The target is a serine hydrolase family protein.

Target sequence: MKKQVLFIHSAGPQGNRQGSSGLIDHLQEQLGEAYHVLSPGMPDPDYALWKAQIVNEIKALDGEVLLVGHSLGGSILLKHLSEEDGQLTVSGLFLIAAPYWGKDDDWQNEEYALSDSFVSKLPQLPNLFLYHSLHDPVVPFAHAQHYAKQLPEAVTRVYEGDDHYFREGLPELVDDIKRI

Starting binder sequence: MKRKPRVYTMEELGEEEFRELAEEILAENGLELDEDKKYLVEYEGEKVYIEPKEGFIFILLRK

In silico complex, binder last:
């Protein structure tokens, strides 16, 4: 049986290597037939709509799942997990260049913000990874630091450079997934 | 990354050990530790980002 990976993409246009599409293509290619990568198309950004679709996608999954969120998709996925008691076993959570809402004046939206107690409400996450470029021009690196402070058990991978979209792929993500 | 941590934190190391490691890395680059500064330096062939005020040392990945 194939291992299941649910990928929640970034905000904005997808396809033709826009948004998360290049990253998803690389991930699918490198993981190969041992994995089933699901990358549903999300509606225009809205927490309730994205959460509802995540819930529906998760209902179609069984057993253990790997969850990957890119940019806004990462923020929403983490928030969703902190709000659900979850029957699903999450073997790994992988947050790529995700904004931390509410601590940056340019990134204020109550719908995306985590509660102060969010950590205590998360399910067990035996494998939690954060990926962020030091000079990310879309989501400032400070956002990754905010996550790392709240999630000290996370493996944080920091890149020299300015890549936000990882259109040519993210080899460490592939390796991290395969080692679970 | 497999054998050495790629992140050192003050929370895990404790304040004294964190400061000693940061000072060692910075001294190799001819720098002194200033808790209000941020540093991007080389250490043992790797790029290292140090933010002492926030208690982080990151061993960076390329690309």
């Amino acid at each position: 049986m194939k291992k299941q990976v649910l990928f929640i993409h970034s905000a904005g246009p997808q396809g033709n290597r826009q948004g998360s599409s290049g990253l998803i293509d690389h991930l699918q290619e490198q993981l190969g037939e041992a994995y089933h990568v699901l990358s549903p198309g999300m509606p225009d950004p809205d927490y309730a709509l994205w959460k509802a679709q995540i819930v529906n996608e998760i209902k179609a999954l069984d057993g253990e799942v790997l969850l990957v969120g890119h940019s806004l998709g990462g923020s929403i996925l983490l928030k969703h997990l902190s709000e659900e008691d979850g029957q699903l076993t999450v073997s790994g959570l992988f947050l790529i260049a995700a904004p931390y809402w509410g601590k940056d004046d340019d990134w204020q939206n109550e719908e995306y913000a985590l509660s102060d107690s969010f950590v205590s409400k998360l399910p067990q996450l035996p494998n939690l990874f954060l990926y962020h470029s030091l000079h990310d021009p879309v989501v400032p690196f400070a956002h990754a630091q905010h996550y790392a402070k709240q999630l000290p058990e996370a493996v944080t991978r920091v890149y020299e450079g300015d890549d936000h979209y990882f259109r040519e792929g993210l080899p460490e993500l592939v390796d991290d997934i395969k080692r679970i | 990354m497999k054998r050495k941590p790629r992140v050192y934190t003050m929370e895990e190391l404790g304040e004294e050990e964190f400061r000693e490691l940061a000072e060692e890395i910075l001294a190799e680059n001819g720098l002194e530790l200033d808790e209000d500064k941020k540093y991007l330096v080389e250490y043992e062939g790797e790029k290292v980002y140090i933010e002492p005020k926030e208690g982080f040392i990151f061993i960076l990945l390329r690309k």

Every structure and binding outcome described here was predicted by computation, not measured.

The first variant changed binder Met1 to Tyr and Lys47 to Tyr. Met1 had no stable contact with the target, while Lys47, on strand 3, lay against target Glu160 in a salt bridge. With these edits, the complex was predicted to form less readily, and the starting design was kept. The binder could not be placed reliably. Losing the charge pair is a plausible cause, though the edits were not separated.

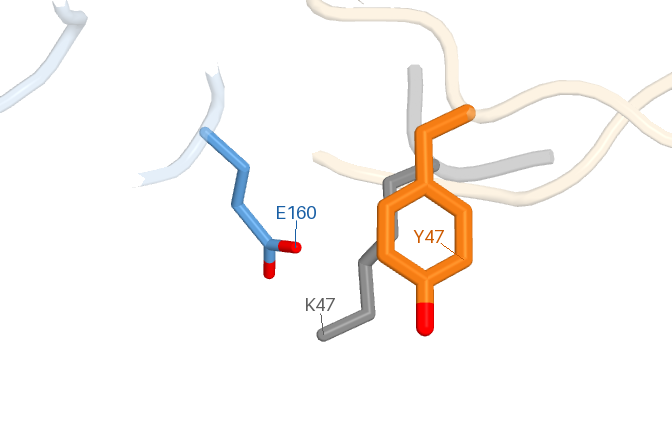
Lys47 to Tyr beside target Glu160, with the old side chain gray, the new one orange and the target blue. Each close-up shows one of several predicted models, with close polar atoms joined by dashes; the text follows the consensus of the predictions, so the two can differ.

The next variant combined Val7 to Ser with Leu61 to Met. Val7, on strand 1, touched target Thr156. Loop residue Leu61 rested against target Arg157, Tyr159 and Glu172, with backbone hydrogen bonds to Val158 and Glu160. Predicted affinity was about level, and neither edit was kept. Ser7 only grazed Thr156, while Met61 retained the leucine's contacts except the Glu160 bond. Packing gained and lost elsewhere may have balanced out.

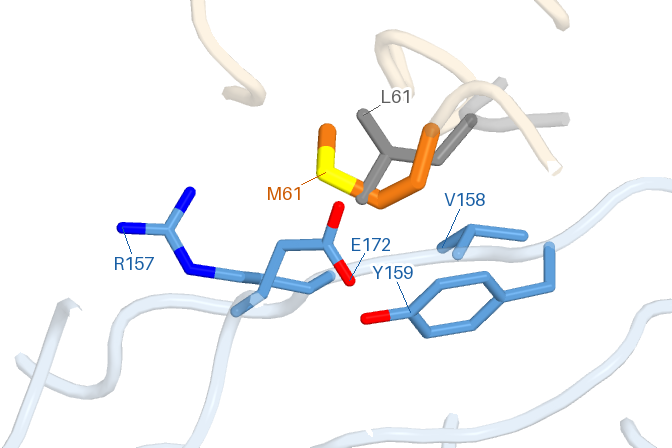
Leu61 to Met among target Arg157, Val158, Tyr159 and Glu172.

Tyr49 to Glu replaced a strand 3 ring that lay against target Leu134 and Phe141. Compared with the starting design, predicted binding was worse, and the edit was dropped. No dependable binding geometry emerged. A charged carboxylate probably suited this hydrophobic patch poorly.

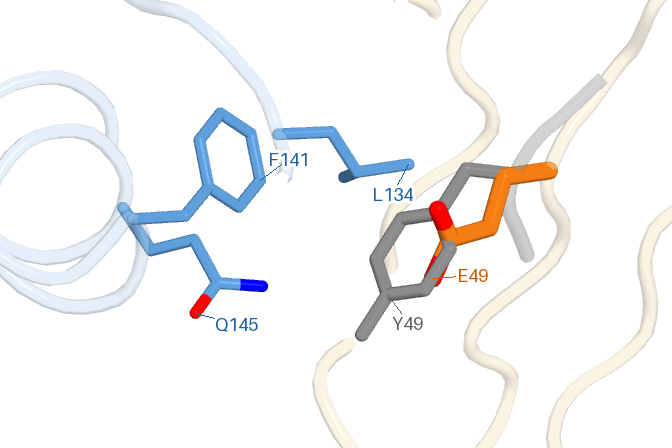
Tyr49 to Glu near target Leu134, Phe141 and Gln145.

Arg6 to Trp and Leu61 to Glu came together. Loop residue Arg6 only brushed target Arg157, and Leu61 sat against target Arg157, Tyr159 and Glu172. The pair was predicted to tighten binding, and this became the best design so far. Trp6 lay across target Ala154, Val155 and Thr156 and hydrogen-bonded to the Ala154 backbone. Glu61 still touched Arg157 and Tyr159, kept the backbone bond to target Val158 and added a salt bridge to Arg157, although it sat near the like charge of Glu172. Binder Leu40 gained contact with target Glu160, and binder Phe58 took over from Val7 against Thr156. The broad indole, the new charge pair or both could explain the gain.

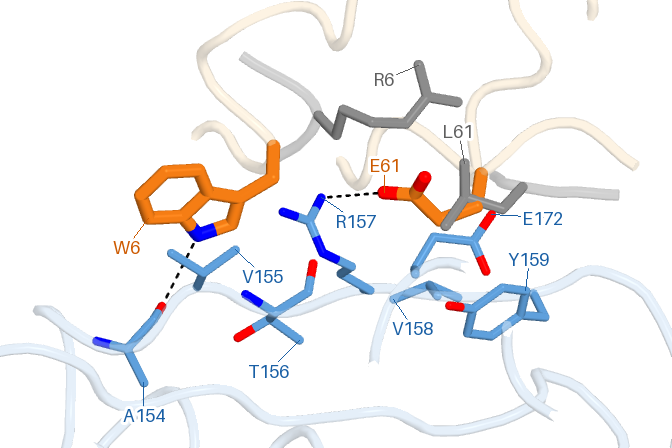
Arg6 to Trp and Leu61 to Glu along target Ala154 to Tyr159, with Glu172.

Another variant paired Tyr49 to Phe with Glu54 to Gln. Tyr49 covered target Leu134 and Phe141, and loop residue Glu54 formed a salt bridge with target Lys149. After these edits, the modelled complex formed far less readily, and both were discarded. The binder's position was uncertain. The missing hydroxyl, the missing charge or both may have been responsible.

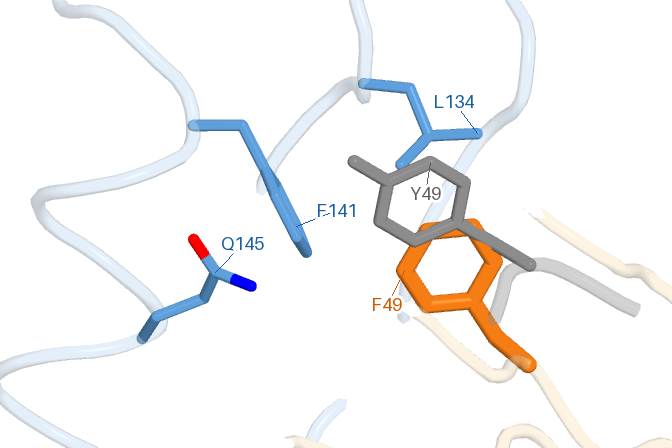
Tyr49 to Phe near target Leu134, Phe141 and Gln145.

Lys47 to Arg altered the residue that touched target Glu160 and paired with its charge. The variant brought a gain in predicted affinity and became the best design so far. Arg47 kept the salt bridge without the lysine's packing. Its guanidinium group may meet the carboxylate at a better angle, but the contacts alone did not explain the gain.

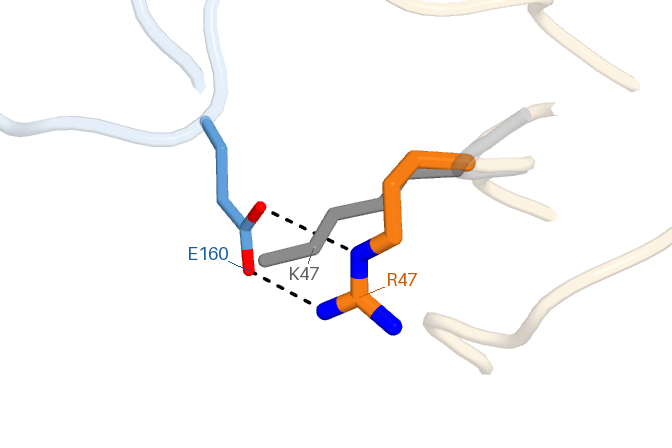
Lys47 to Arg beside target Glu160.

Arg47 to Ile and Glu51 to Asp both fell on strand 3, where Arg47 paired with target Glu160 and Glu51 hydrogen-bonded to target Gln145. Against the best design so far, computed binding was far worse, and the variant was dropped. It had no reliable placement on the target. Isoleucine cannot form a salt bridge and aspartate has less reach than glutamate, but this variant alone could not show which mattered.

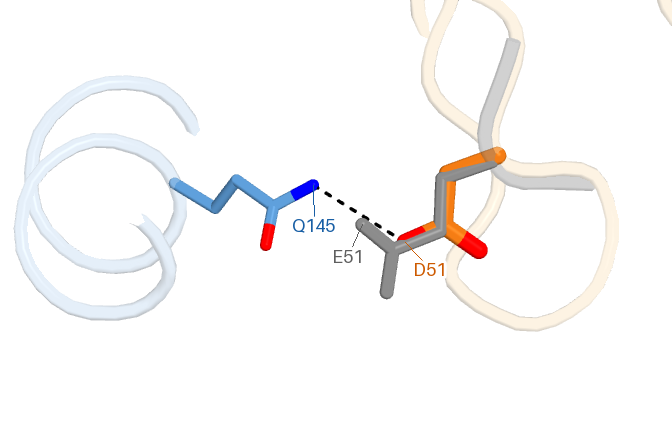
Glu51 to Asp beside target Gln145.

Lys4 to Glu was combined with Glu54 to Gln. Loop residue Lys4 hydrogen-bonded to the backbone of target Pro152, and Glu54 lay against target Lys149 in a salt bridge. The edits were expected to leave binding much weaker and were not kept. Glu4 found no lasting partner, and Gln54 held Lys149 by only a hydrogen bond. Either loss could have been costly, since glutamate cannot donate a hydrogen bond to a backbone carbonyl and glutamine carries no charge.

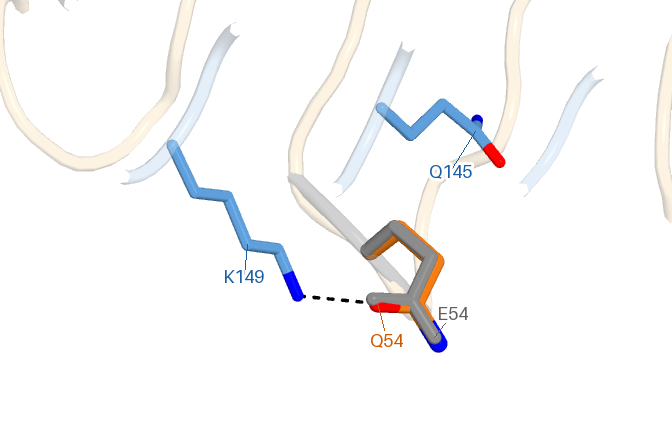
Glu54 to Gln near target Gln145 and Lys149.

Glu54 to Trp changed the partner of target Lys149 and nothing else. With this edit, the complex was predicted to form far less readily, so Glu54 stayed. No trustworthy arrangement of the complex was found. The lost salt bridge was a likely cause, consistent with both Gln54 variants, though the indole's bulk may also have interfered.

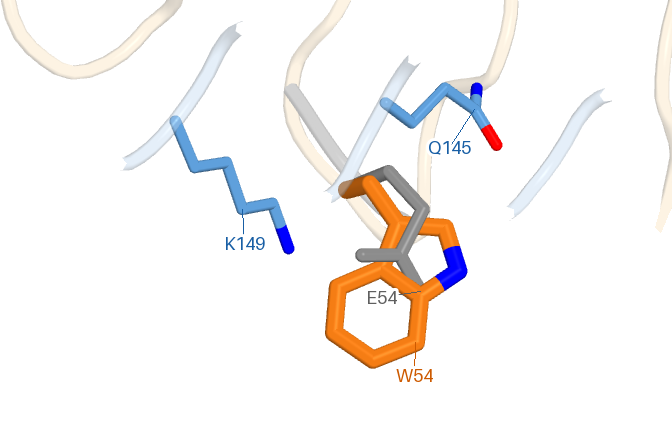
Glu54 to Trp, laid onto the earlier design's pose, near target Gln145 and Lys149.

Trp6 to Phe swapped the ring that spanned target Ala154, Val155 and Thr156, at a residue that also hydrogen-bonded to the Ala154 backbone. The result was a large loss of predicted affinity, and the edit was dropped. Phe6 touched only Val155. Binder Lys4 also lost its bond to target Pro152, and binder Leu40 its contact with target Leu134. An aromatic ring alone seemed insufficient, as phenylalanine lacks the indole's breadth and NH donor.

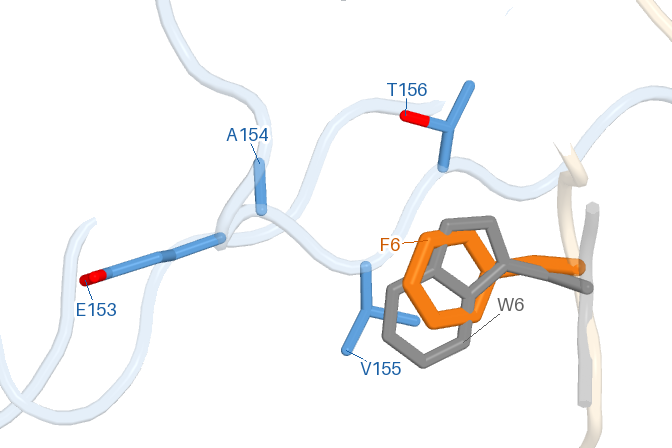
Trp6 to Phe beside target Glu153, Ala154, Val155 and Thr156.

Trp6 to Lys put a flexible, charged chain in place of the same ring over target Ala154 to Thr156. Relative to the best design so far, predicted binding was worse, and Trp6 stayed. Lys6 lost the tryptophan's contacts and sat near the positive charge of target Arg157, and the bond from binder Lys4 to target Pro152 disappeared again. This too suggested a need for the indole, though the contacts did not explain why lysine cost less than phenylalanine.

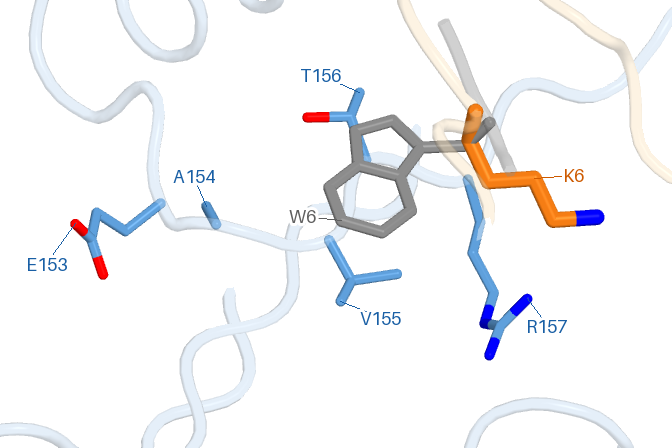
Trp6 to Lys along target Glu153 to Arg157.

Phe58 to Val changed a strand 4 residue that touched target Phe141, Thr156 and Val158. The edit was predicted to leave the binder holding far less tightly and was discarded. The binding geometry was unresolved. Valine is hydrophobic but was probably too short to reach both the target's helix and its strand.

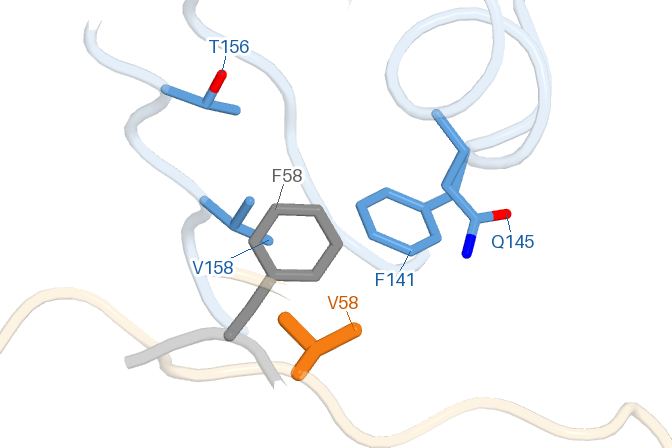
Phe58 to Val among target Phe141, Gln145, Thr156 and Val158.

Glu51 to Asp was then made alone, shortening the side chain that hydrogen-bonded to target Gln145. With this edit, the modelled complex formed more readily, and the variant became the best design so far. Asp51 made the same hydrogen bond, so the contacts offered no explanation, though a shorter chain may give up less freedom on binding. The result pointed to Ile47 as the likely liability in the earlier pairing.

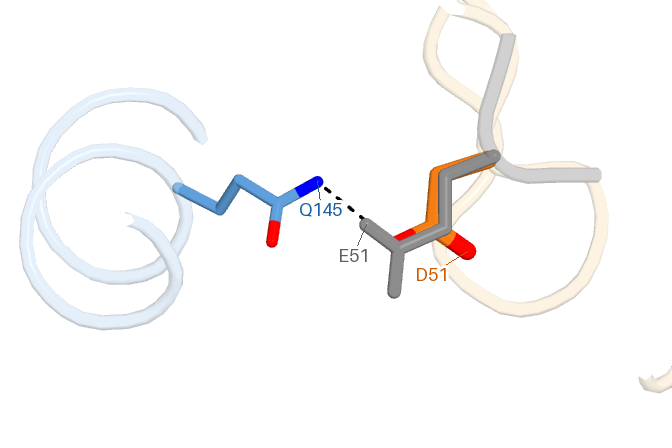
Glu51 to Asp beside target Gln145.

Leu40 to Arg came with Phe56 to Tyr. Leu40, on strand 2, touched target Leu134 and Glu160, and Phe56, on strand 4, lay on the target helix at Gln145, Ala148 and Lys149. Predicted affinity fell sharply, and neither edit was kept. The binder could not be located with confidence. A charge beside Leu134 or a hydroxyl crowded against the helix could each have been the cause.

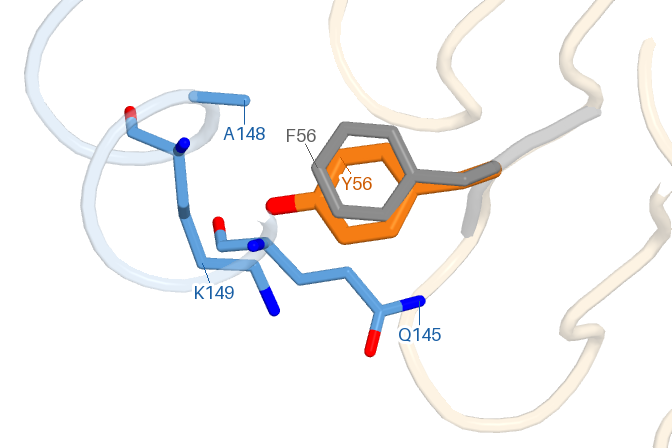
Phe56 to Tyr, laid onto the earlier design's pose, near target Gln145, Ala148 and Lys149.

Lys4 to Asn changed the residue that hydrogen-bonded to the backbone of target Pro152. Set against the best design so far, computed binding was far worse, and Lys4 stayed. Asn4 touched target Val155 and hydrogen-bonded to Ala154 and Thr156, but binder Trp6 lost its hold on Ala154 and Val155. The asparagine apparently competed for the tryptophan's site, and its new bonds did not make up the loss.

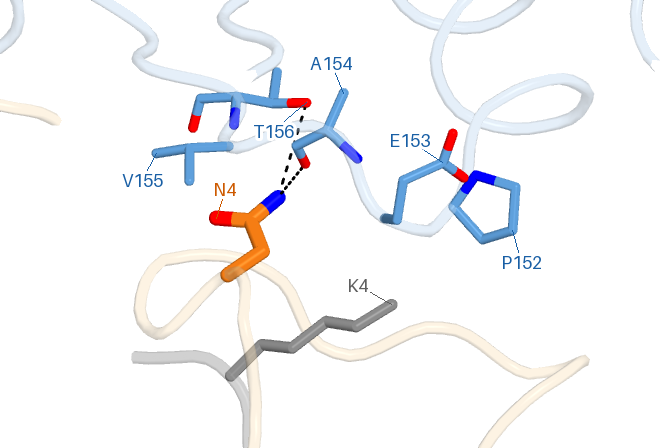
Lys4 to Asn along target Pro152 to Thr156.

Lys4 to Ile was paired with Phe58 to Asn. Lys4 bonded to target Pro152, and Phe58 sat among target Phe141, Gln145, Thr156 and Val158. The edits were expected to weaken binding greatly and were dropped. No well-defined complex emerged. Losing either the lysine's donor group or the hydrophobic ring could account for this, in line with the single edits at those positions.

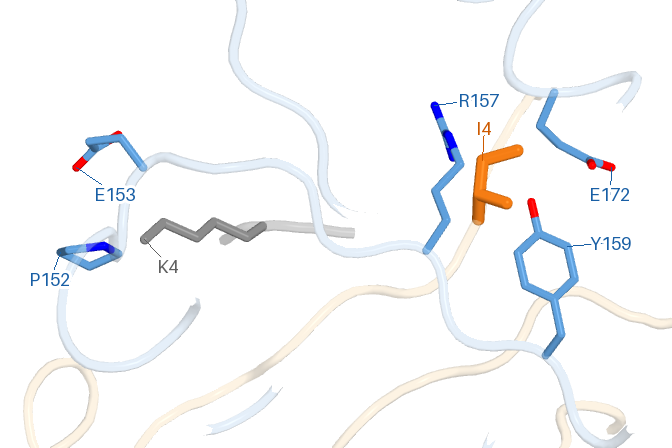
Lys4 to Ile, laid onto the earlier design's pose, with target Pro152, Glu153, Arg157, Tyr159 and Glu172.

Arg47 to Ile was combined with Lys53 to Glu. Arg47 formed the salt bridge to target Glu160, while loop residue Lys53 had no consistent target contact. After these edits, the complex was predicted to form far less readily, and neither was kept. Ile47 scarcely reached Glu160, and binder Lys4 and Trp6 lost their hydrogen bonds to the target backbone. The missing salt bridge would fit both Ile47 variants, though the charge reversal at position 53 may have contributed.

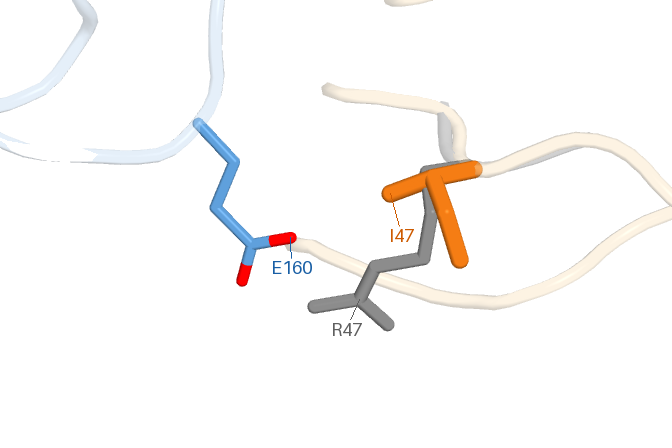
Arg47 to Ile beside target Glu160.

Glu54 to Asp and Phe56 to Ile were made together. Glu54 paired with target Lys149, and Phe56 covered target Gln145, Ala148 and Lys149. The variant showed a large drop in predicted affinity and was discarded. Its position on the target remained unclear. The shorter acid may have missed Lys149, or the branched isoleucine may have fitted the helix less well than a flat ring.

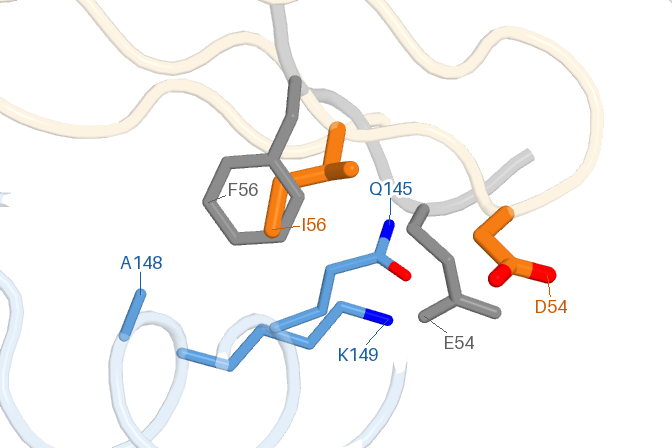
Glu54 to Asp and Phe56 to Ile near target Gln145, Ala148 and Lys149.

The best design overall carried Arg6 to Trp, Lys47 to Arg, Glu51 to Asp and Leu61 to Glu. Its predicted binding was far better than that of the starting design, and its interface was modelled with confidence.

Final binder sequence: MKRKPWVYTMEELGEEEFRELAEEILAENGLELDEDKKYLVEYEGERVYIDPKEGFIFILERK

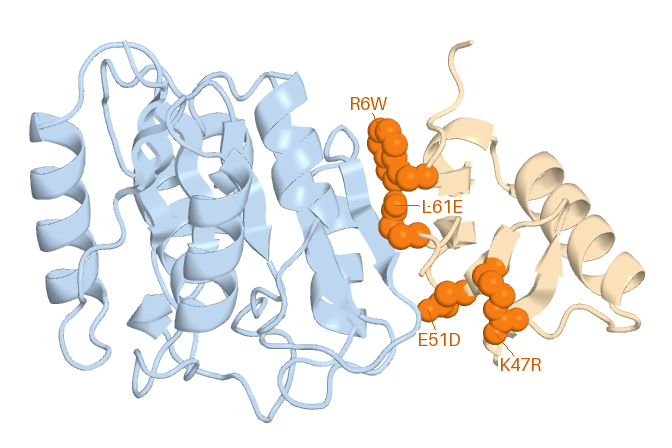
The whole final complex, with the target pale blue, the binder pale orange and the side chains that differ from the start as orange spheres.

Against this target, the predictions favored a hydrophobic sheet face on the binder. Tyr49 covered target Leu134 and Phe141, Phe56 lay on the helix from Gln145 to Lys149, and Phe58 bridged that helix and the strand at Thr156 and Val158, with binder Leu40 and Leu60 alongside. Around this face they favored matched polar partners: Arg47 for target Glu160, Asp51 for target Gln145 and Glu54 for target Lys149. Binder Glu61 paired with target Arg157 and bonded to the backbone of Val158, though its own benefit was never isolated. Near the binder's N terminus, they favored tryptophan at position 6 across target Ala154 to Thr156, and lysine at position 4 reaching the backbone of target Pro152.

The predictions argued against an acid at binder position 49, a small side chain at 58, a smaller ring or lysine at 6, and a residue at 4 that intrudes on the tryptophan's site. Every variant that removed the charge at 47 or 54, or replaced Phe56, also had weaker predicted binding, although most of those carried a second edit.